# A nanobody against the helix and strand surface of TsaE

An arginine on a helix marked the binding site on the target, the tRNA threonylcarbamoyladenosine biosynthesis protein TsaE from Paracoccaceae. Nearby strands contributed a histidine and acidic side chains. All structures and effects described here came from computation, and none was measured in an experiment.

Target sequence: MTEPSHQSNSSTKDTATFSMAVVNKAITAEIAKCLAPLLEPGDVVLLDGGLAAGKTYFIRHLVESLKTEDDISSPTYIIANIYQTQKCDVLHVDAYRLEGAQDFHNLGLETEIEESICLIEWGARVVTAFEDFMHISISLVPGHEAERRFEVSAQGPRSNSLMQQFRKDCDILWV

Starting nanobody (VHH) sequence: DVQLVESGGGLVQPGGSLRLSCAASESILRIADMAWYRQGPGEQRELVAVILYDGFTIYADSVKGRFTISRDNAKNMVYLLMSNLRPEDTAVYYCNRFMLGPWGQGTQVTVSS

Predicted starting complex, target first:
């Protein structure tokens, strides 16, 4: 049996992750600024990590680098904010209160997703709503209060290409 | 640096049940989102189930209602209880942190009459 997966795309399945040590929040902000110009309308970035890991801080610096006059904060109870930037709209979702893909679909944001860069905190809760996305996990490093570990992966052809460009463009920022 | 070892696979008849186990080398599980994935013959690896650090669970549509993911943080274990197994569930099953690698050897599940 000749599998289509044995063609040139087998490496796509195997290049799902890379990780980096980030020494402080200033470097976290630089990583966000490095990612921002690579994002296009329709891109979905899922962000995960526990409380105080830095998800909203990352998003704030990302969106600020795209030039906005909107205040950027986690949309805890309203679930979603839309920020206008010089590049395109950014849809910022906090999925903490959502219980899966159906809850996400019930928000009725399909048009906004297509026209915006979509950034979703607690993205694992709604992961099955998307087929093409980049995932960033931000975790604390025990014993090193300022340090964070970023772990990046992607699913789908657009987001895998985005992730490889992100890895390459931001290489100097990693430890 | 955490090692994850899958076990519990085997040969089972259609309609049968198996429980897969995933042993972590350290007590990472209280802060980690964990997942089971599977890869059938000639197929891409696919997500089966996720359990978040706070206990919230997510399932692929193909297994919803038949599979249950759970964990025991005190024992550093993640489980996948598979019920009403079908031939299409035949695959190597992998346990890992959600969306992260690298991958271990997995545990083979074969559903065949």
């Amino acid at each position: 049996m000749t599998e289509p997966s044995h063609q040139s795309n087998s490496s796509t399945k195997d290049t799902a992750t890379f990780s980096m040590a980030v020494v402080n929040k200033a470097i976290t902000a630089e990583i966000a600024k490095c990612l921002a110009p690579l994002l296009e309308p329709g891109d979905v970035v899922l962000l995960d990590g526990g409380l105080a890991a830095g998800k909203t801080y990352f998003i704030r610096h990302l969106v600020e680098s795209l030039k906005t006059e909107d205040d950027i904060s986690s949309p805890t109870y309203i679930i979603a904010n839309i920020y206008q930037t010089q590049k395109c709209d950014v849809l910022h979702v906090d999925a903490y209160r959502l219980e899966g893909a159906q809850d996400f679909h019930n928000l009725g944001l399909e048009t906004e997703i297509e026209e915006s860069i979509c950034l979703i905190e607690w993205g694992a809760r709604v992961v099955t709503a998307f087929e093409d996305f980049m995932h960033i996990s931000i975790s604390l490093v025990p014993g090193h209060e300022a340090e964070r570990r970023f772990e990046v992966s992607a699913q789908g052809p657009r987001s895998n290409s985005l992730m490889q460009q992100f890895r390459k463009d931001c290489d100097i920022l990693w430890v | 640096d955490v090692q994850l070892v899958e076990s519990g696979g085997g040969l089972v008849q259609p309609g049968g049940s198996l429980r897969l186990s995933c042993a972590a080398s350290e007590s990472i599980l209280r802060i980690a989102d964990m997942a089971w994935y599977r890869q059938g013959p000639g197929e891409q690896r696919e997500l089966v189930a996720v359990i978040l650090y706070d206990g919230f669970t997510i399932y692929a549509d193909s297994v919803k209602g038949r599979f249950t993911i759970s964990r025991d943080n005190a024992k550093n274990m993640v489980y996948l209880l598979m019920s009403n197994l079908r031939p299409e569930d035949t695959a190597v099953y992998y346990c890992n942190r959600f969306m992260l690698g690298p991958w271990g050897q997995g545990t083979q599940v074969t559903v065949s009459s």

Numbering ran sequentially along each chain and followed no antibody scheme. Each round changed the baseline, the best nanobody up to that point, and was compared with it.

## CDR2 and the target helix

Round 1 changed I to H at position 58 in CDR2, where the isoleucine lay against the helix arginine, target R125. The variant underperformed in silico and was set aside. The model could not place it reliably, possibly because a polar ring was a poor partner for the aliphatic stem of the arginine.

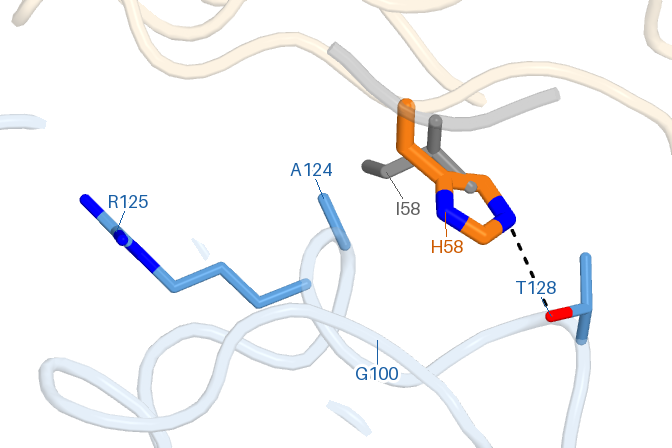
I to H at position 58 near target A124, R125 and T128, with the old side chain gray, the new one orange and target residues blue. Throughout, dashed lines are the polar contacts of just the one model drawn; the text counts only contacts that most of the models share.

Round 2 changed the same isoleucine, resting on target R125, from I to V at position 58. This design was more likely to bind, by the model, and became the baseline. Valine kept the contact with one carbon fewer, suggesting that a compact nonpolar group fitted the space more comfortably.

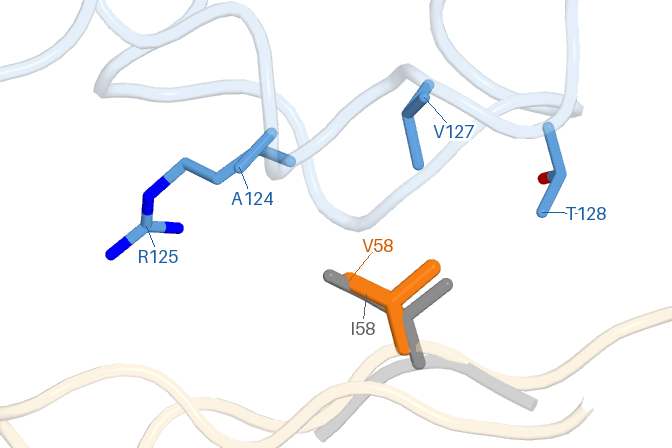
I to V at position 58 near target A124, R125, V127 and T128.

Round 3 replaced that valine and its contact with target R125, changing V to N at position 58. The change was computed to be strongly unfavorable, and no dependable binding geometry emerged. Asparagine is close to valine in size, so its polarity was the likelier problem.

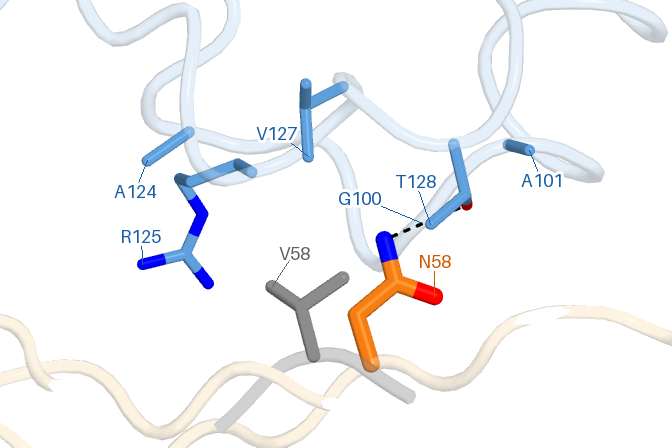
V to N at position 58 near target A124, R125 and T128.

Round 4 changed V to Y at position 58, again at the contact with target R125. The variant underperformed by a wide margin in silico, and its placement was uncertain. Tyrosine can stack on arginine, but here the ring was probably too large. Valine stayed.

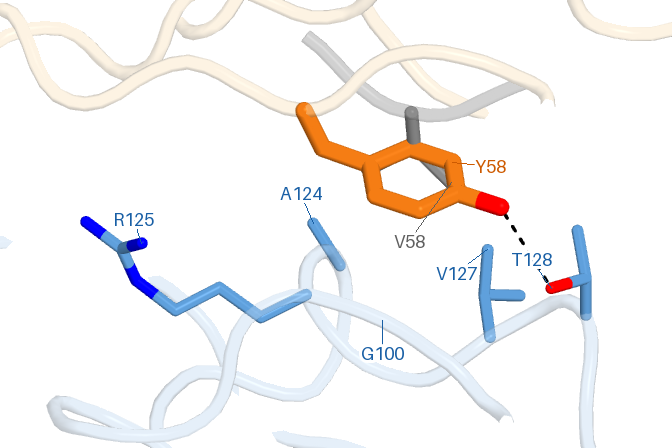
V to Y at position 58 near target G100, R125 and T128.

Round 5 combined F to Y at position 56, Y to N at position 59 and, in CDR3, L to S at position 100. Binder F56 had lain against target E99 and R125, Y59 had grazed target T128, and L100 had rested on target E151. The combination was less likely to bind, by the model, and was dropped.

The nanobody shifted on the target. Its Y56 kept both contacts and added a hydrogen bond to the backbone of target G100, while N59 still grazed target T128. Binder S100 left target E151 and only brushed target T17. That lost packing may have outweighed the new bond, although the effects could not be separated.

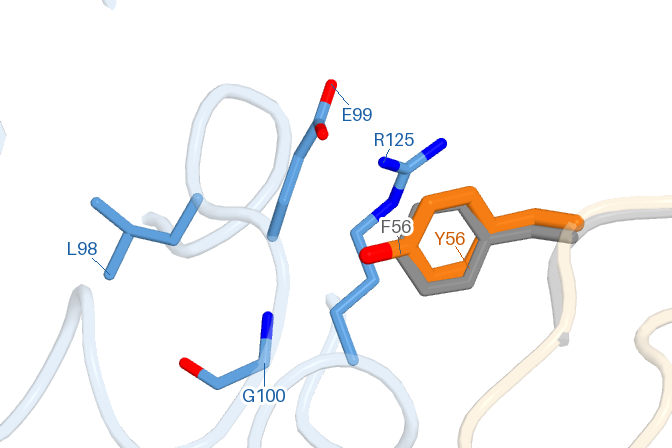
F to Y at position 56 near target L98, E99, G100 and R125.

## CDR3 on the strands and CDR2 on the helix

Round 6 changed M to L at position 99 in CDR3. The methionine had contacted target F133, H135 and S153, with a backbone hydrogen bond to the serine. The change was computed to be unfavorable and was not kept. Leucine still met target F133 and H135 but lost S153, and the nanobody moved. Its branched side chain may have been harder to accommodate than the flexible methionine.

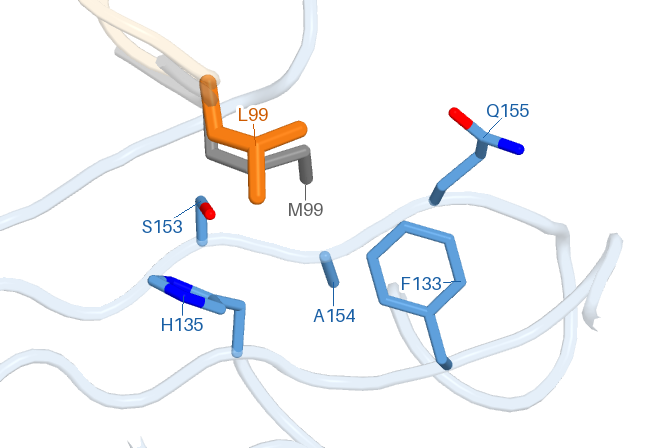
M to L at position 99 near target F133, H135 and S153.

Round 7 introduced L to H at position 52, L to Y at position 100 and G to L at position 101. Binder L52 had sat against target A124 and L100 against target E151, while G101 had skimmed target T17. The variant underperformed heavily in silico and was discarded. Without a credible arrangement of the complex, no single cause could be assigned, though polarity beside the alanine and added bulk in CDR3 were both plausible.

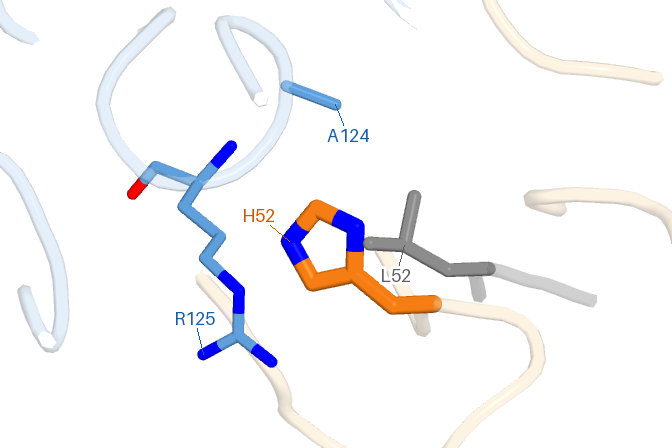
L to H at position 52 near target A124 and R125.

Round 8 changed R to H at position 97, where the arginine formed a salt bridge with target E151. The result was less likely to bind, by the model, so arginine remained. The variant could not be positioned with confidence. Histidine is shorter and mostly neutral, and probably could not maintain the charge pair.

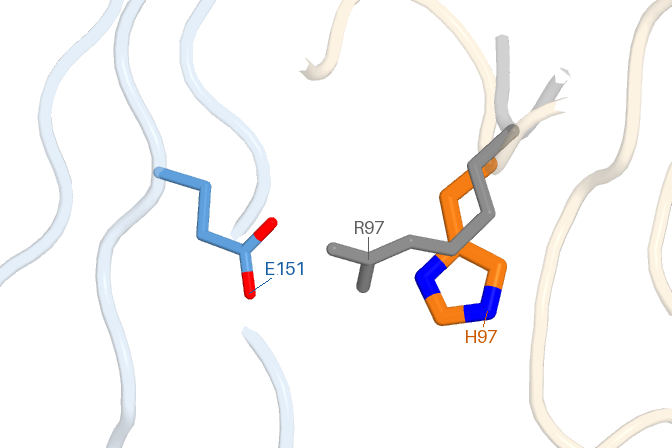
R to H at position 97 near target E151.

Round 9 changed L to W at position 52, the leucine that met target A124. This was computed to be highly unfavorable, and leucine was retained. The model found no convincing fit, which suggested that the space against the helix was too tight for an indole ring.

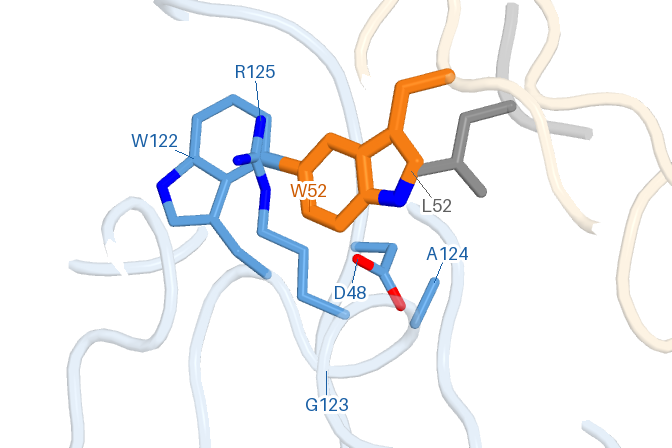
L to W at position 52 near target W122, A124 and R125.

## The three CDR loops across the site

Round 10 made two CDR1 changes, A to Y at position 32 and D to I at position 33, along with L to F at position 100. Neither CDR1 residue had a persistent contact, although binder D33 had been near the like-charged target D48 in the starting design. Binder L100 had rested on target E151. The variant outperformed the baseline in silico, and all three changes were carried forward.

Binder I33 now lay against target D48, F100 lightly touched target T17 and E151, and Y32 made no lasting contact. Exchanging charge repulsion for packing was a plausible explanation, but none of the changes was tested alone.

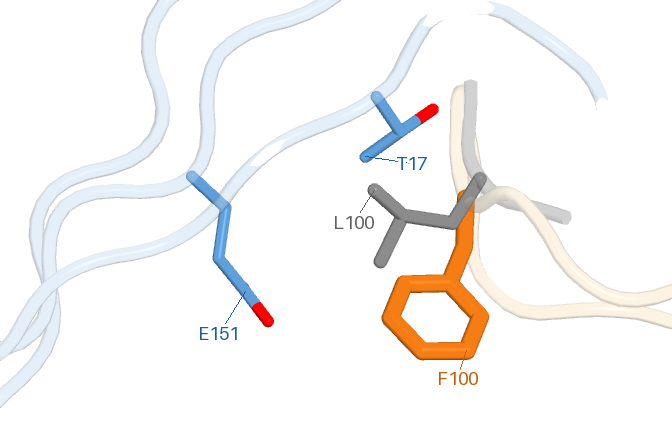
L to F at position 100 near target T17 and E151.

Round 11 combined L to V at position 52, Y to M at position 59 and F to R at position 98. Binder L52 had contacted target A124 and R125, Y59 had brushed target T128, and F98 had covered target A124, V127 and H135. The design was much less likely to bind, by the model, and was rejected. Its placement was unresolved. A charge on that largely nonpolar patch may have been costly, as may the shorter reach of valine.

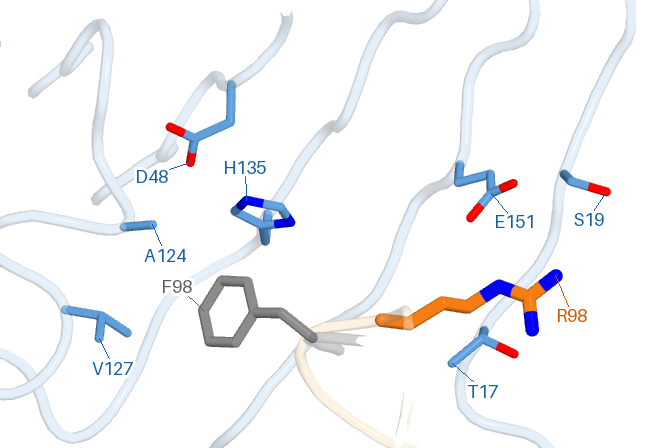
F to R at position 98 near target A124, V127 and H135.

Round 12 changed I to V at position 33, Y to N at position 53 and G to Y at position 101. Binder I33 had met target D48, and G101 had skimmed target T15 and T17. Binder Y53 had lain on target W122 and hydrogen-bonded to the backbone of target G49. The set was computed to be very unfavorable and was not adopted. No reliable complex was obtained. Shorter side chains at 33 and 53 may have left gaps, or the new tyrosine may have crowded the threonines.

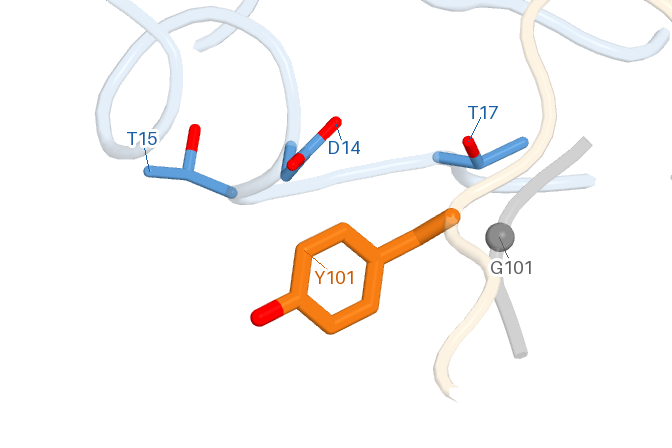
G to Y at position 101 near target D14, T15 and T17.

Round 13 brought together Y to N at position 53, M to L at position 99 and P to K at position 102. Binder Y53 had engaged target G49 and W122, whereas P102 had no consistent partner. Binder M99 had spanned target F133, H135, S153 and A154, with its backbone bond to the serine. The variant greatly underperformed in silico, leaving the baseline unchanged, and its orientation was uncertain. Leucine at 99 had already been unfavorable alone, and losing the tyrosine or the rigid proline may have added to the cost.

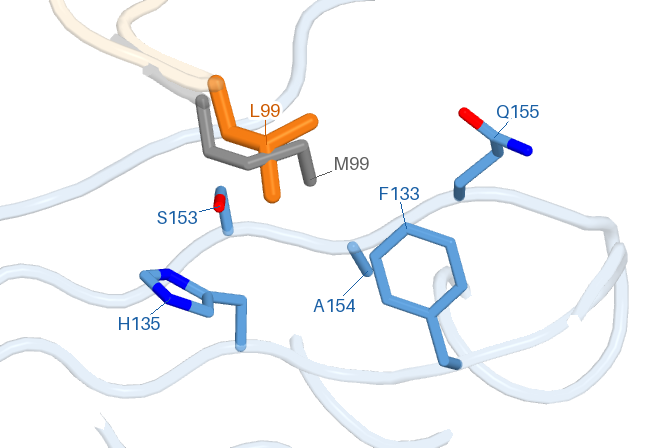
M to L at position 99 near target F133, H135, S153 and A154.

Round 14 changed R to K at position 97, F to R at position 98 and F to L at position 100. Binder R97 had paired with target E151, F98 had covered target A124, V127 and H135, and F100 had grazed target T17 and E151. This variant was far less likely to bind, by the model, and was abandoned. It gave no trustworthy geometry. Lysine preserved the charge and leucine had been tolerated earlier, making arginine at 98 the leading suspect, though an unproven one.

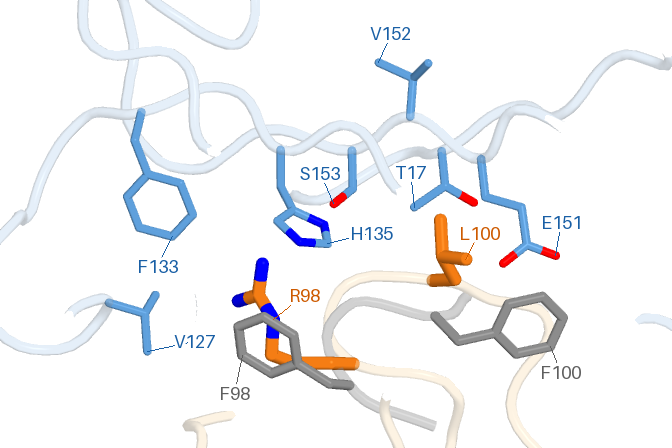
F to R at position 98 and F to L at position 100 near target T17, V127, H135 and E151.

Round 15 changed M to G at position 99, removing the side chain that lay across target F133, H135, S153 and A154. The change was computed to be favorable and entered the baseline. Glycine only brushed target T17 and S153, and the backbone bond to the serine was gone. Elsewhere, framework residue L47 of the binder gained contact with target V127, while binder Y53 left target W122.

The local contacts did not explain the gain. Glycine may have let CDR3 settle differently, an inference consistent with leucine, still bulky and less flexible than methionine, having had the opposite effect.

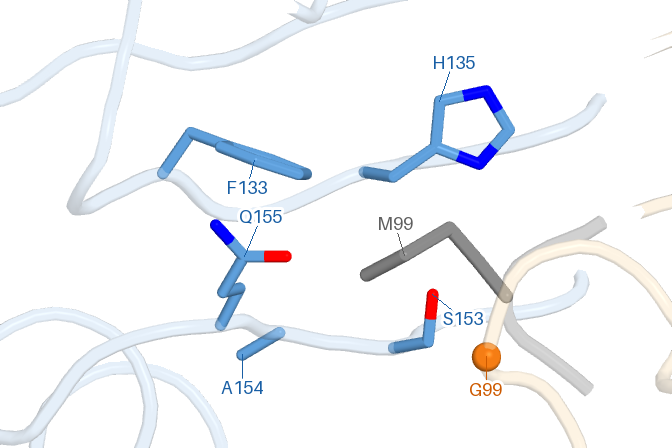
M to G at position 99 near target F133, H135, S153 and A154.

## The assembled interface

The best design came from round 15 and carried Y32, I33, V58, G99 and F100. It far outperformed the starting nanobody in silico, although confidence in its predicted interface was only moderate.

Final nanobody sequence: DVQLVESGGGLVQPGGSLRLSCAASESILRIYIMAWYRQGPGEQRELVAVILYDGFTVYADSVKGRFTISRDNAKNMVYLLMSNLRPEDTAVYYCNRFGFGPWGQGTQVTVSS

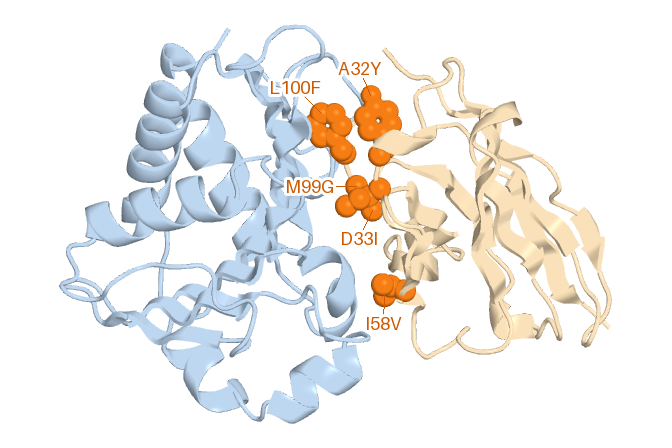
The whole final complex, with the target pale blue, the binder pale orange and side chains that differ from the start as orange spheres.

At the target helix, the predictions favored surrounding R125 with nonpolar groups from binder L52, F56 and V58, plus a salt bridge from binder D54. Position 58 did best with a small hydrophobic side chain. Binder F98 covered target A124, V127 and H135, with binder L47 also meeting the valine.

At the strands, the predictions favored arginine at binder position 97 opposite target E151, and glycine at 99. In the final model, binder F100 lay across target T17, F18, S19 and E151, and the backbone of binder G101 bonded to target T17. Binder Y53 rested on target G49 and hydrogen-bonded to target S137, while the uncharged binder I33 met target D48. These roles were not tested individually.

The clearest choices to avoid, by the model, were polar or bulky residues at binder position 58, tryptophan at 52, histidine at 97 and leucine at 99. Arginine at 98 and asparagine at 53 also appeared only in strongly disfavored designs, but always alongside other changes.